The site on this DUF3846 domain-containing protein from the Bacillus cereus group poses a mixed chemical problem. Its strands present oily side chains and backbone groups that can form hydrogen bonds, while the surrounding loops carry polar and charged residues. Here a 67-residue minibinder is set against that surface.

Target sequence: MNLQGVMTMSNQIQVITVATGEMPVLRPNWEYSHENMNKAVGGWLEAVRVSETVVLWINEEGQINDLPVNFFLLDSSENPINRIHGNVIFTGLDEAGSTVGLKPEDIELIERRFVNRAGFVHYK

Starting binder sequence: MTEKQYEEFKERLKELPDPVVDVQFFPDENGEPWAAKITTKSGKKLYYAFPPNGDDIQEIEPALFIQ

Predicted starting complex, target first:
């Protein structure tokens, strides 16, 4: 038994990660912390609002640091309006503006909005 | 977009088995294309990025609709 220190509280949430060039990965028990968010994108965070309940987090300096292009953001006319560099993570957003796990309807929305992707890789 | 990037872009379009019927360029603040949207005869949309540092062009298959 190794409980000699303060027990850390786990804050695991459901997220989707997308590494450049790879399929999106659904992660039902991802350890949420600001440090892990920074590690996931490889730097300082920038939020992109996808819907009222879904946020995409990207590296704020991805273009400046020459991270590879992961995917485009498109408007409703299918025109590119921005390019997303480097690894990204999708999280939920509650009514107070706090980061929470993705709900089933959020996952469905994300899947529907990704063009040229088929399904997700599920990670236990 | 560099001249090398533009020549490579044209070569890739010629090689498509599904012929191109439209090309849209999307300029940055300085008027330099950072992206192109290609429509093929079958109605497919293809997307290319033109890195500002002059690196090779990149076909961007995944895209995310924002509203």
């Amino acid at each position: 038994m190794n409980l000699q220190g303060v027990m850390t509280m786990s804050n695991q949430i459901q997220v989707i990660t997308v590494a450049t060039g790879e399929m999106p990965v659904l992660r039902p028990n991802w350890e949420y912390s600001h440090e892990n968010m920074n590690k996931a994108v490889g730097g300082w965070l920038e939020a992109v609002r996808v819907s009222e309940t879904v946020v995409l987090w990207i590296n704020e300096e991805g273009q400046i640091n020459d991270l590879p292009v992961n995917f485009f953001l498109l408007d409703s006319s299918e025109n590119p309006i921005n390019r997303i560099h480097g690894n990204v993570i999708f999280t939920g957003l509650d009514e107070a503006g706090s980061t929470v796990g993705l709900k089933p309807e959020d996952i469905e929305l994300i899947e529907r909005r990704f063009v040229n992707r088929a399904g997700f890789v599920h990670y236990k | 977009m560099t001249e090398k990037q533009y020549e490579e872009f044209k070569e890739r379009l010629k090689e498509l088995p599904d012929p191109v019927v439209d090309v849209q360029f999307f300029p940055d603040e300085n008027g330099e294309p950072w992206a192109a949207k290609i429509t093929t005869k079958s109605g497919k949309k293809l997307y290319y990025a033109f890195p500002p540092n002059g690196d090779d062009i990149q076909e961007i298959e995944p895209a995310l609709f924002i509203q």

Every structure and binding outcome here comes from computation, not experiment. Each design mutates the template, the best binder so far. Mutated residues always belong to the binder, and target residues are labelled as such.

## Design 1: F26A and W34E

Problem: F26, on strand 1, rests against target N79 and P80. W34, on strand 2, covers target F72 and P80 through R83. Are F26A and W34E likely to harm binding?

Solution: Yes, likely harmful, so the template stays. The variant cannot be placed reliably on the target. Losing two aromatic rings probably uncovers the patch around target P80.

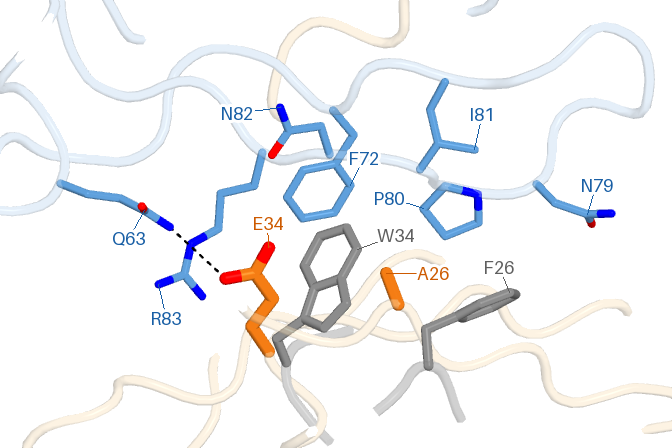
W34E and F26A near target F72, P80 and R83, with old side chains gray, new ones orange and target residues blue. In every panel, a dashed line is a polar contact in that particular model; some don't hold up in repeat predictions, and the text doesn't count them.

## Design 2: D55N and Q58N

Problem: Loop residue D55 has no lasting target contact, while nearby Q58 hydrogen-bonds to the backbone of target V69. Is D55N with Q58N a predicted improvement?

Solution: No, it is predicted to be on par, and is not kept. N55 finds no partner and the shorter N58 only grazes target V69, suggesting that this hydrogen bond matters little.

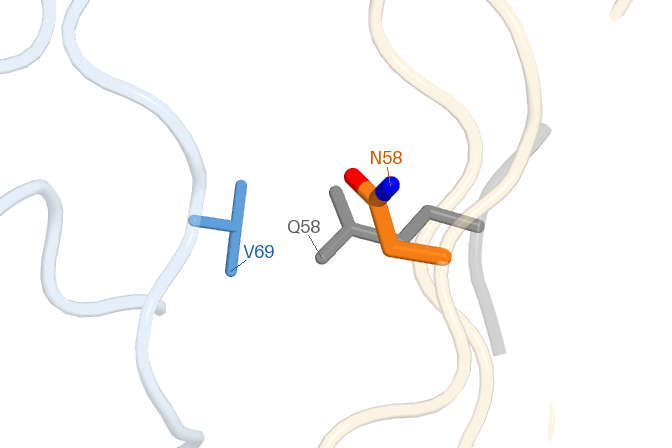
Q58N beside target V69.

## Design 3: P51L and F65Y

Problem: Loop residue P51 has no regular target partner. F65, on strand 4, lies against target L74, E78, R113 and V115. Up, down or flat: predicted binding after P51L and F65Y?

Solution: Up, and this becomes the template. Y65 keeps the packing and adds a hydrogen bond to target E78, while L51 brushes target V69. A hydroxyl suits an acidic neighbour, though either mutation could supply the gain.

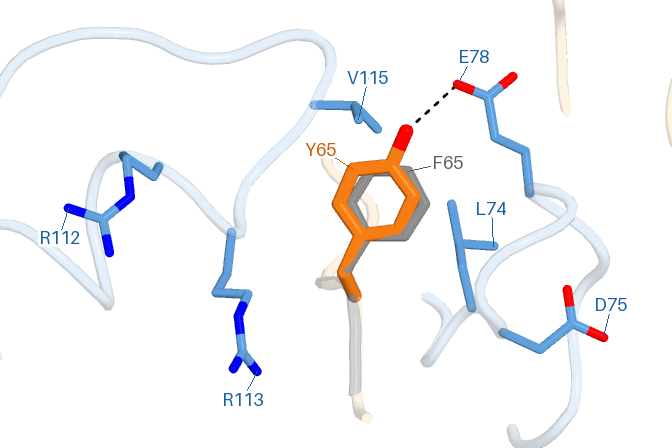
F65Y among target L74, E78, R113 and V115.

## Design 4: W34I and L64D

Problem: W34 covers the patch around target P80. L64, on strand 4, nestles among target F71, L73, F90, R113 and F114. Are W34I and L64D likely to harm binding?

Solution: Yes, likely very harmful. No dependable bound arrangement emerges. Burying a charge in an oily pocket is probably costly, and losing the tryptophan may add to the damage.

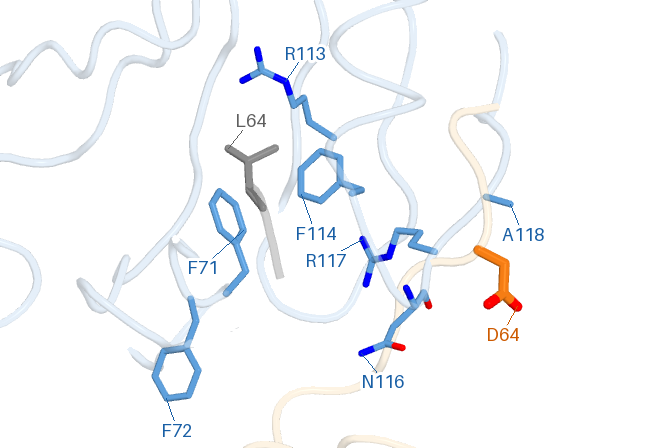
L64D laid onto the template's pose, near target F71, R113 and F114.

## Design 5: K37R and L64M

Problem: K37, on strand 2, hydrogen-bonds to target N79 and the backbone of target S77 and E78. L64 fills the oily pocket. Is K37R with L64M a predicted improvement?

Solution: No, it is a predicted step backward. R37 loses the bond to target S77. M64 keeps the pocket contacts and reaches target V50, and binder K45 gains a salt bridge to target E78. The longer side chains may fit less well despite these additions.

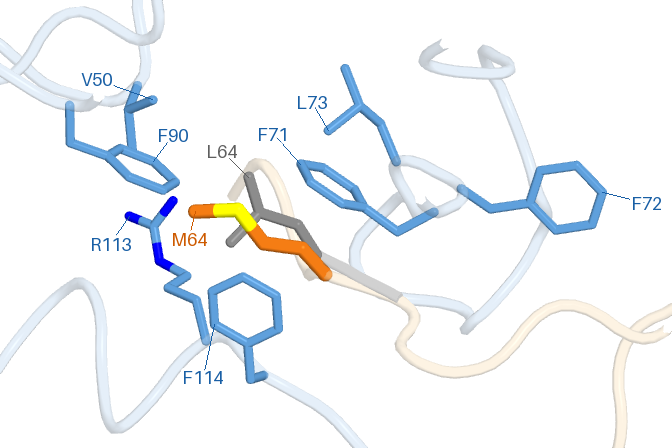
L64M among target V50, F71, L73, F90 and F114.

## Design 6: E8R and D55N

Problem: Neither E8, on helix 1, nor loop residue D55 touches the target consistently. Up, down or flat: predicted binding after E8R and D55N?

Solution: Up, and both mutations join the template. Neither new residue engages the target. Binder N53 gains a hydrogen bond to target D66 and binder Q58 leaves target V69, but the contacts do not clearly explain the gain.

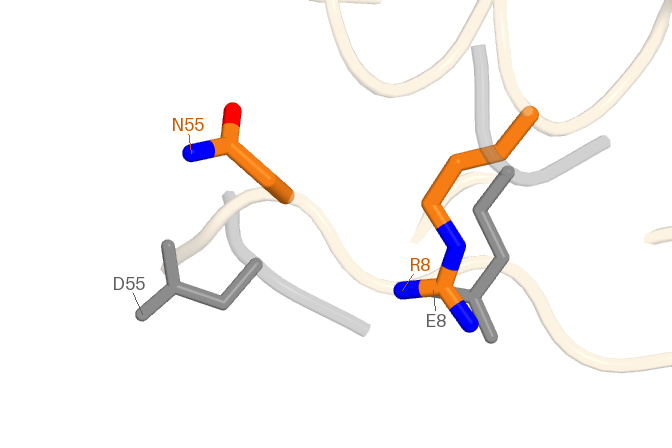
E8R and D55N, with no target residue close enough to draw.

## Design 7: A35Q and A49N

Problem: A35, on strand 2, touches target F72 and P80. A49, on strand 3, also meets target F72. Are A35Q and A49N likely to harm binding?

Solution: Yes, likely very harmful. Q35 keeps its neighbours, but N49 loses target F72. Larger, polar amides probably fit poorly where methyl groups sit against an aromatic ring.

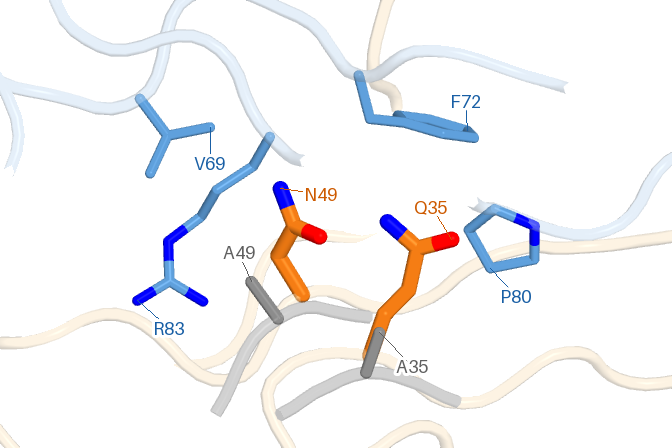
A35Q and A49N near target V69, F72 and P80.

## Design 8: E61G and Y65L

Problem: Loop residue E61 touches target N116 and makes a backbone hydrogen bond with it. Y65 contacts target L74, E78, R113 and V115. Is E61G with Y65L a predicted improvement?

Solution: No, predicted binding is on par, and the template stays. G61 keeps the backbone bond. L65 loses target E78 and V115 but still touches target L74 and pairs with the backbone of target R113. The tyrosine thus seems dispensable, though new contacts from binder P52 and Q58 may compensate.

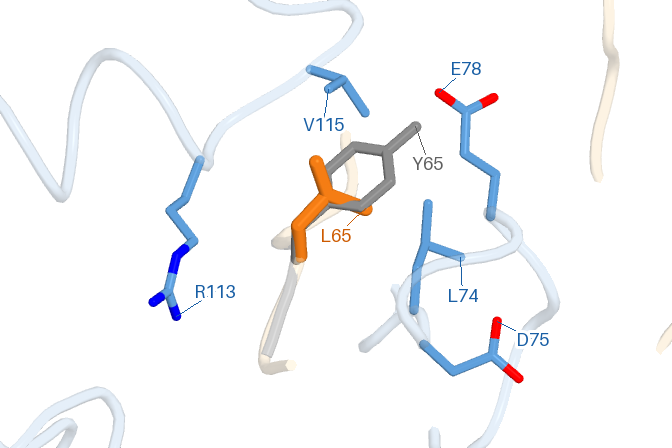
Y65L near target L74, E78, R113 and V115.

## Design 9: K37L and Q67H

Problem: K37 bonds to the target's S77–N79 loop, and terminal Q67 skims target R113. Up, down or flat: predicted binding after K37L and Q67H?

Solution: Down. L37 hardly reaches the loop, and H67 only brushes target S76 and R113. A plausible cause is that leucine cannot replace lysine's side-chain hydrogen bonds, although H67 may contribute.

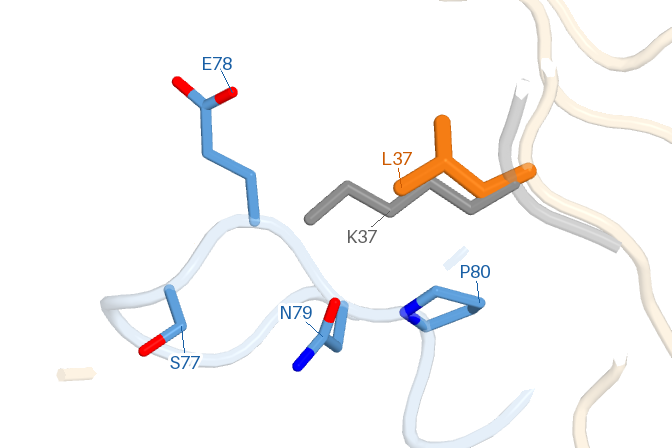
K37L beside target S77, E78 and N79.

## Design 10: A35I and N53Q

Problem: A35 sits against target F72 and P80, and loop residue N53 hydrogen-bonds to target D66. Are A35I and N53Q likely to harm binding?

Solution: Yes, likely harmful. Q53 keeps its bond and I35 adds target R83, but binder W34 loses target F72, P80 and I81. The branched isoleucine appears to crowd its neighbour off the patch.

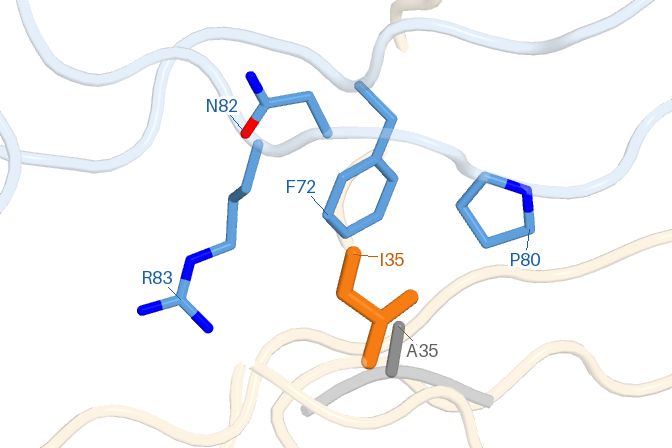
A35I near target F72, P80 and R83.

## Design 11: A35V and Y47D

Problem: Like A35, Y47 on strand 3 touches target F72 and P80. It also meets target L74 and hydrogen-bonds to the backbone of target E78. Is A35V with Y47D a predicted improvement?

Solution: No, it is a large predicted step backward, with no reliable model of the complex. Aspartate probably puts charge against an oily surface, while valine may crowd position 35.

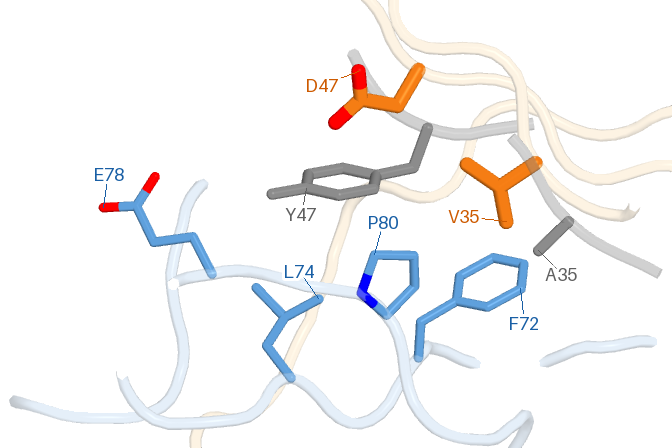
Y47D and A35V with target F72, L74, E78 and P80.

## Design 12: Y48H and I66A

Problem: Y48, on strand 3, grazes target F72. I66, in the tail, leans on target V50 and L73 and pairs with the backbone of target L74. Up, down or flat: predicted binding after Y48H and I66A?

Solution: Far down. H48 remains marginal, and A66 keeps the backbone pairing but loses the packing. Alanine is probably too short here, though H48 could also unsettle the binder's sheet.

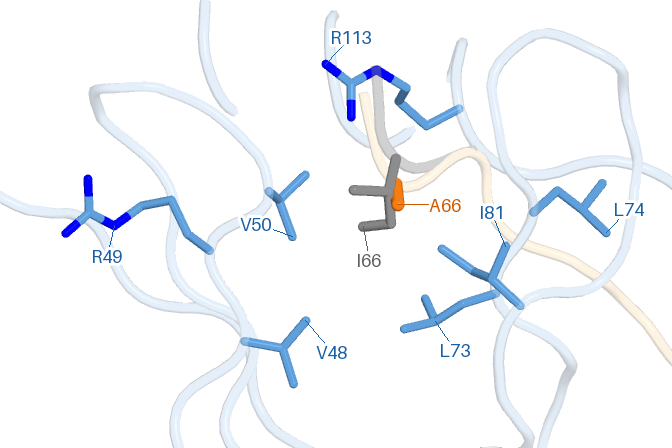
I66A near target V50, L73 and L74.

## Design 13: P62K and L64D

Problem: Loop residue P62 touches target F71, F114 and R117. L64 occupies the pocket and pairs with the backbone of target F72 and L74. Are P62K and L64D likely to harm binding?

Solution: Yes, likely very harmful. K62 bonds to the backbone of target E22, D64 makes only glancing contact, and binder positions 61–65 lose their former backbone bonds. Charges at these oily positions probably peel the strand away.

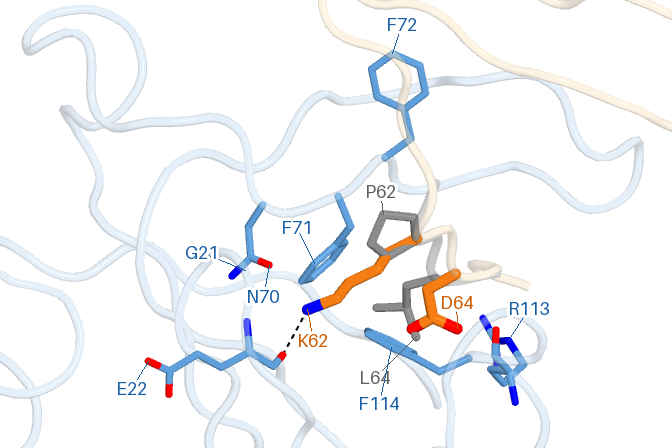
L64D and P62K with target E22, F71, F72 and F114.

## Design 14: L64M and Q67W

Problem: L64's pocket includes target L73, and Q67 lightly touches target R113. Is L64M with Q67W a predicted improvement?

Solution: No, predicted binding falls sharply. W67 reaches target D75 and S76, but M64 loses target L73, and binder P62 loses its backbone bond to target F72. Both designs containing M64 decline, hinting that leucine fits better, though neither tests it alone.

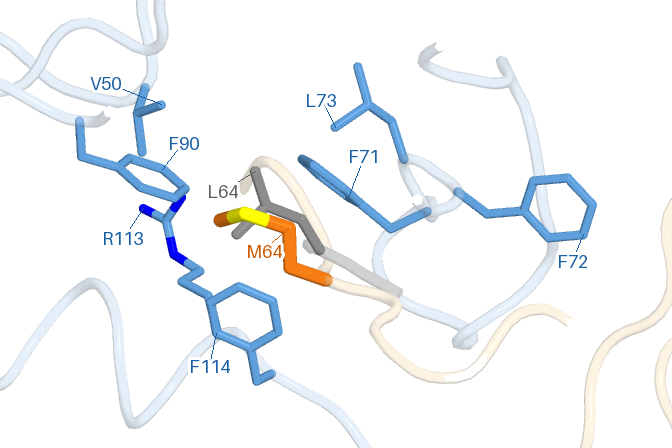
L64M near target F71, F72, L73 and F90.

## Design 15: F26M and P52K

Problem: F26 rests on target N79 and P80, and loop residue P52 grazes target R83. Up, down or flat: predicted binding after F26M and P52K?

Solution: Far down. M26 keeps both neighbours, K52 skims target Q63, D66 and R83, and binder A35 loses target P80. The contacts leave the size of the drop unexplained; losing a flat ring or proline's stiffness may matter.

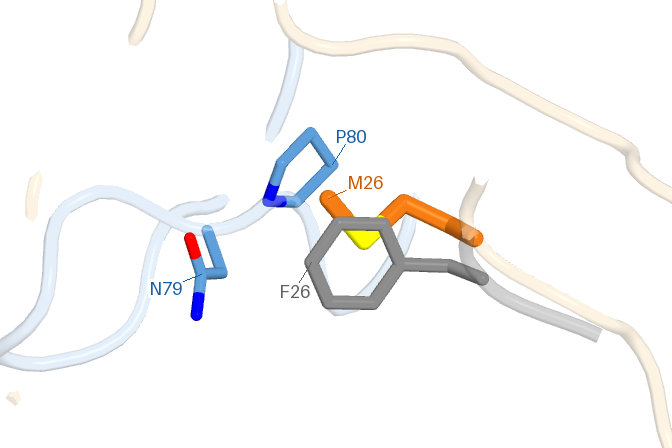
F26M beside target N79 and P80.

## Design 16: D56Y and E61Y

Problem: Loop residue D56 has no stable target contact, while E61 meets target N116. Are D56Y and E61Y likely to harm binding?

Solution: No, likely beneficial, and both are kept. Y56 stays free, while Y61 settles on target V69 and F72 as binder I60 leaves them. Binder K45 gains bonds to target E78 and N116. An aromatic ring plausibly covers this oily spot better, but the two mutations are not tested separately.

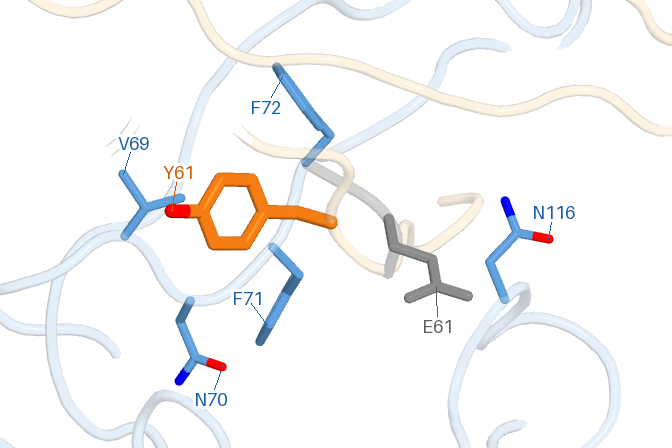
E61Y near target V69, F72 and N116.

## What the target wants

Design 16 is the best overall, with a confidently modelled interface and far better predicted binding than the start. It carries E8R, P51L, D55N, D56Y, E61Y and F65Y.

Final binder sequence: MTEKQYERFKERLKELPDPVVDVQFFPDENGEPWAAKITTKSGKKLYYAFLPNGNYIQEIYPALYIQ

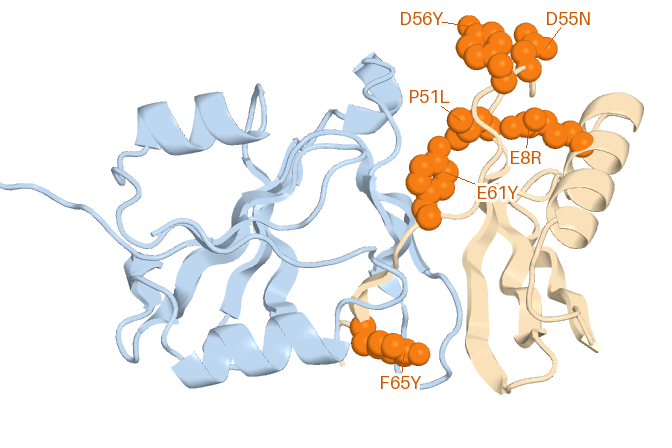
The final complex, with the target pale blue, the binder pale orange and side chains that differ from the start as orange spheres.

Because the mutations come in pairs, preferences at single positions are inferences. The predictions favor backbone pairing between binder positions 62–66 and target F72, L74, R113 and V115, supported by proline at 62, leucine in the pocket at 64 and a sizeable oily side chain at 66. Position 65 accepts tyrosine or leucine, and tyrosine suits 61.

Around target F72 and P80, they favor aromatic rings at binder positions 26, 34 and 47, small alanines at 35 and 49, and lysine at 37 to bond with the neighbouring target loop. They disfavor charge at 34, 47, 62 or 64, added bulk at 35, and trimming 66 to alanine.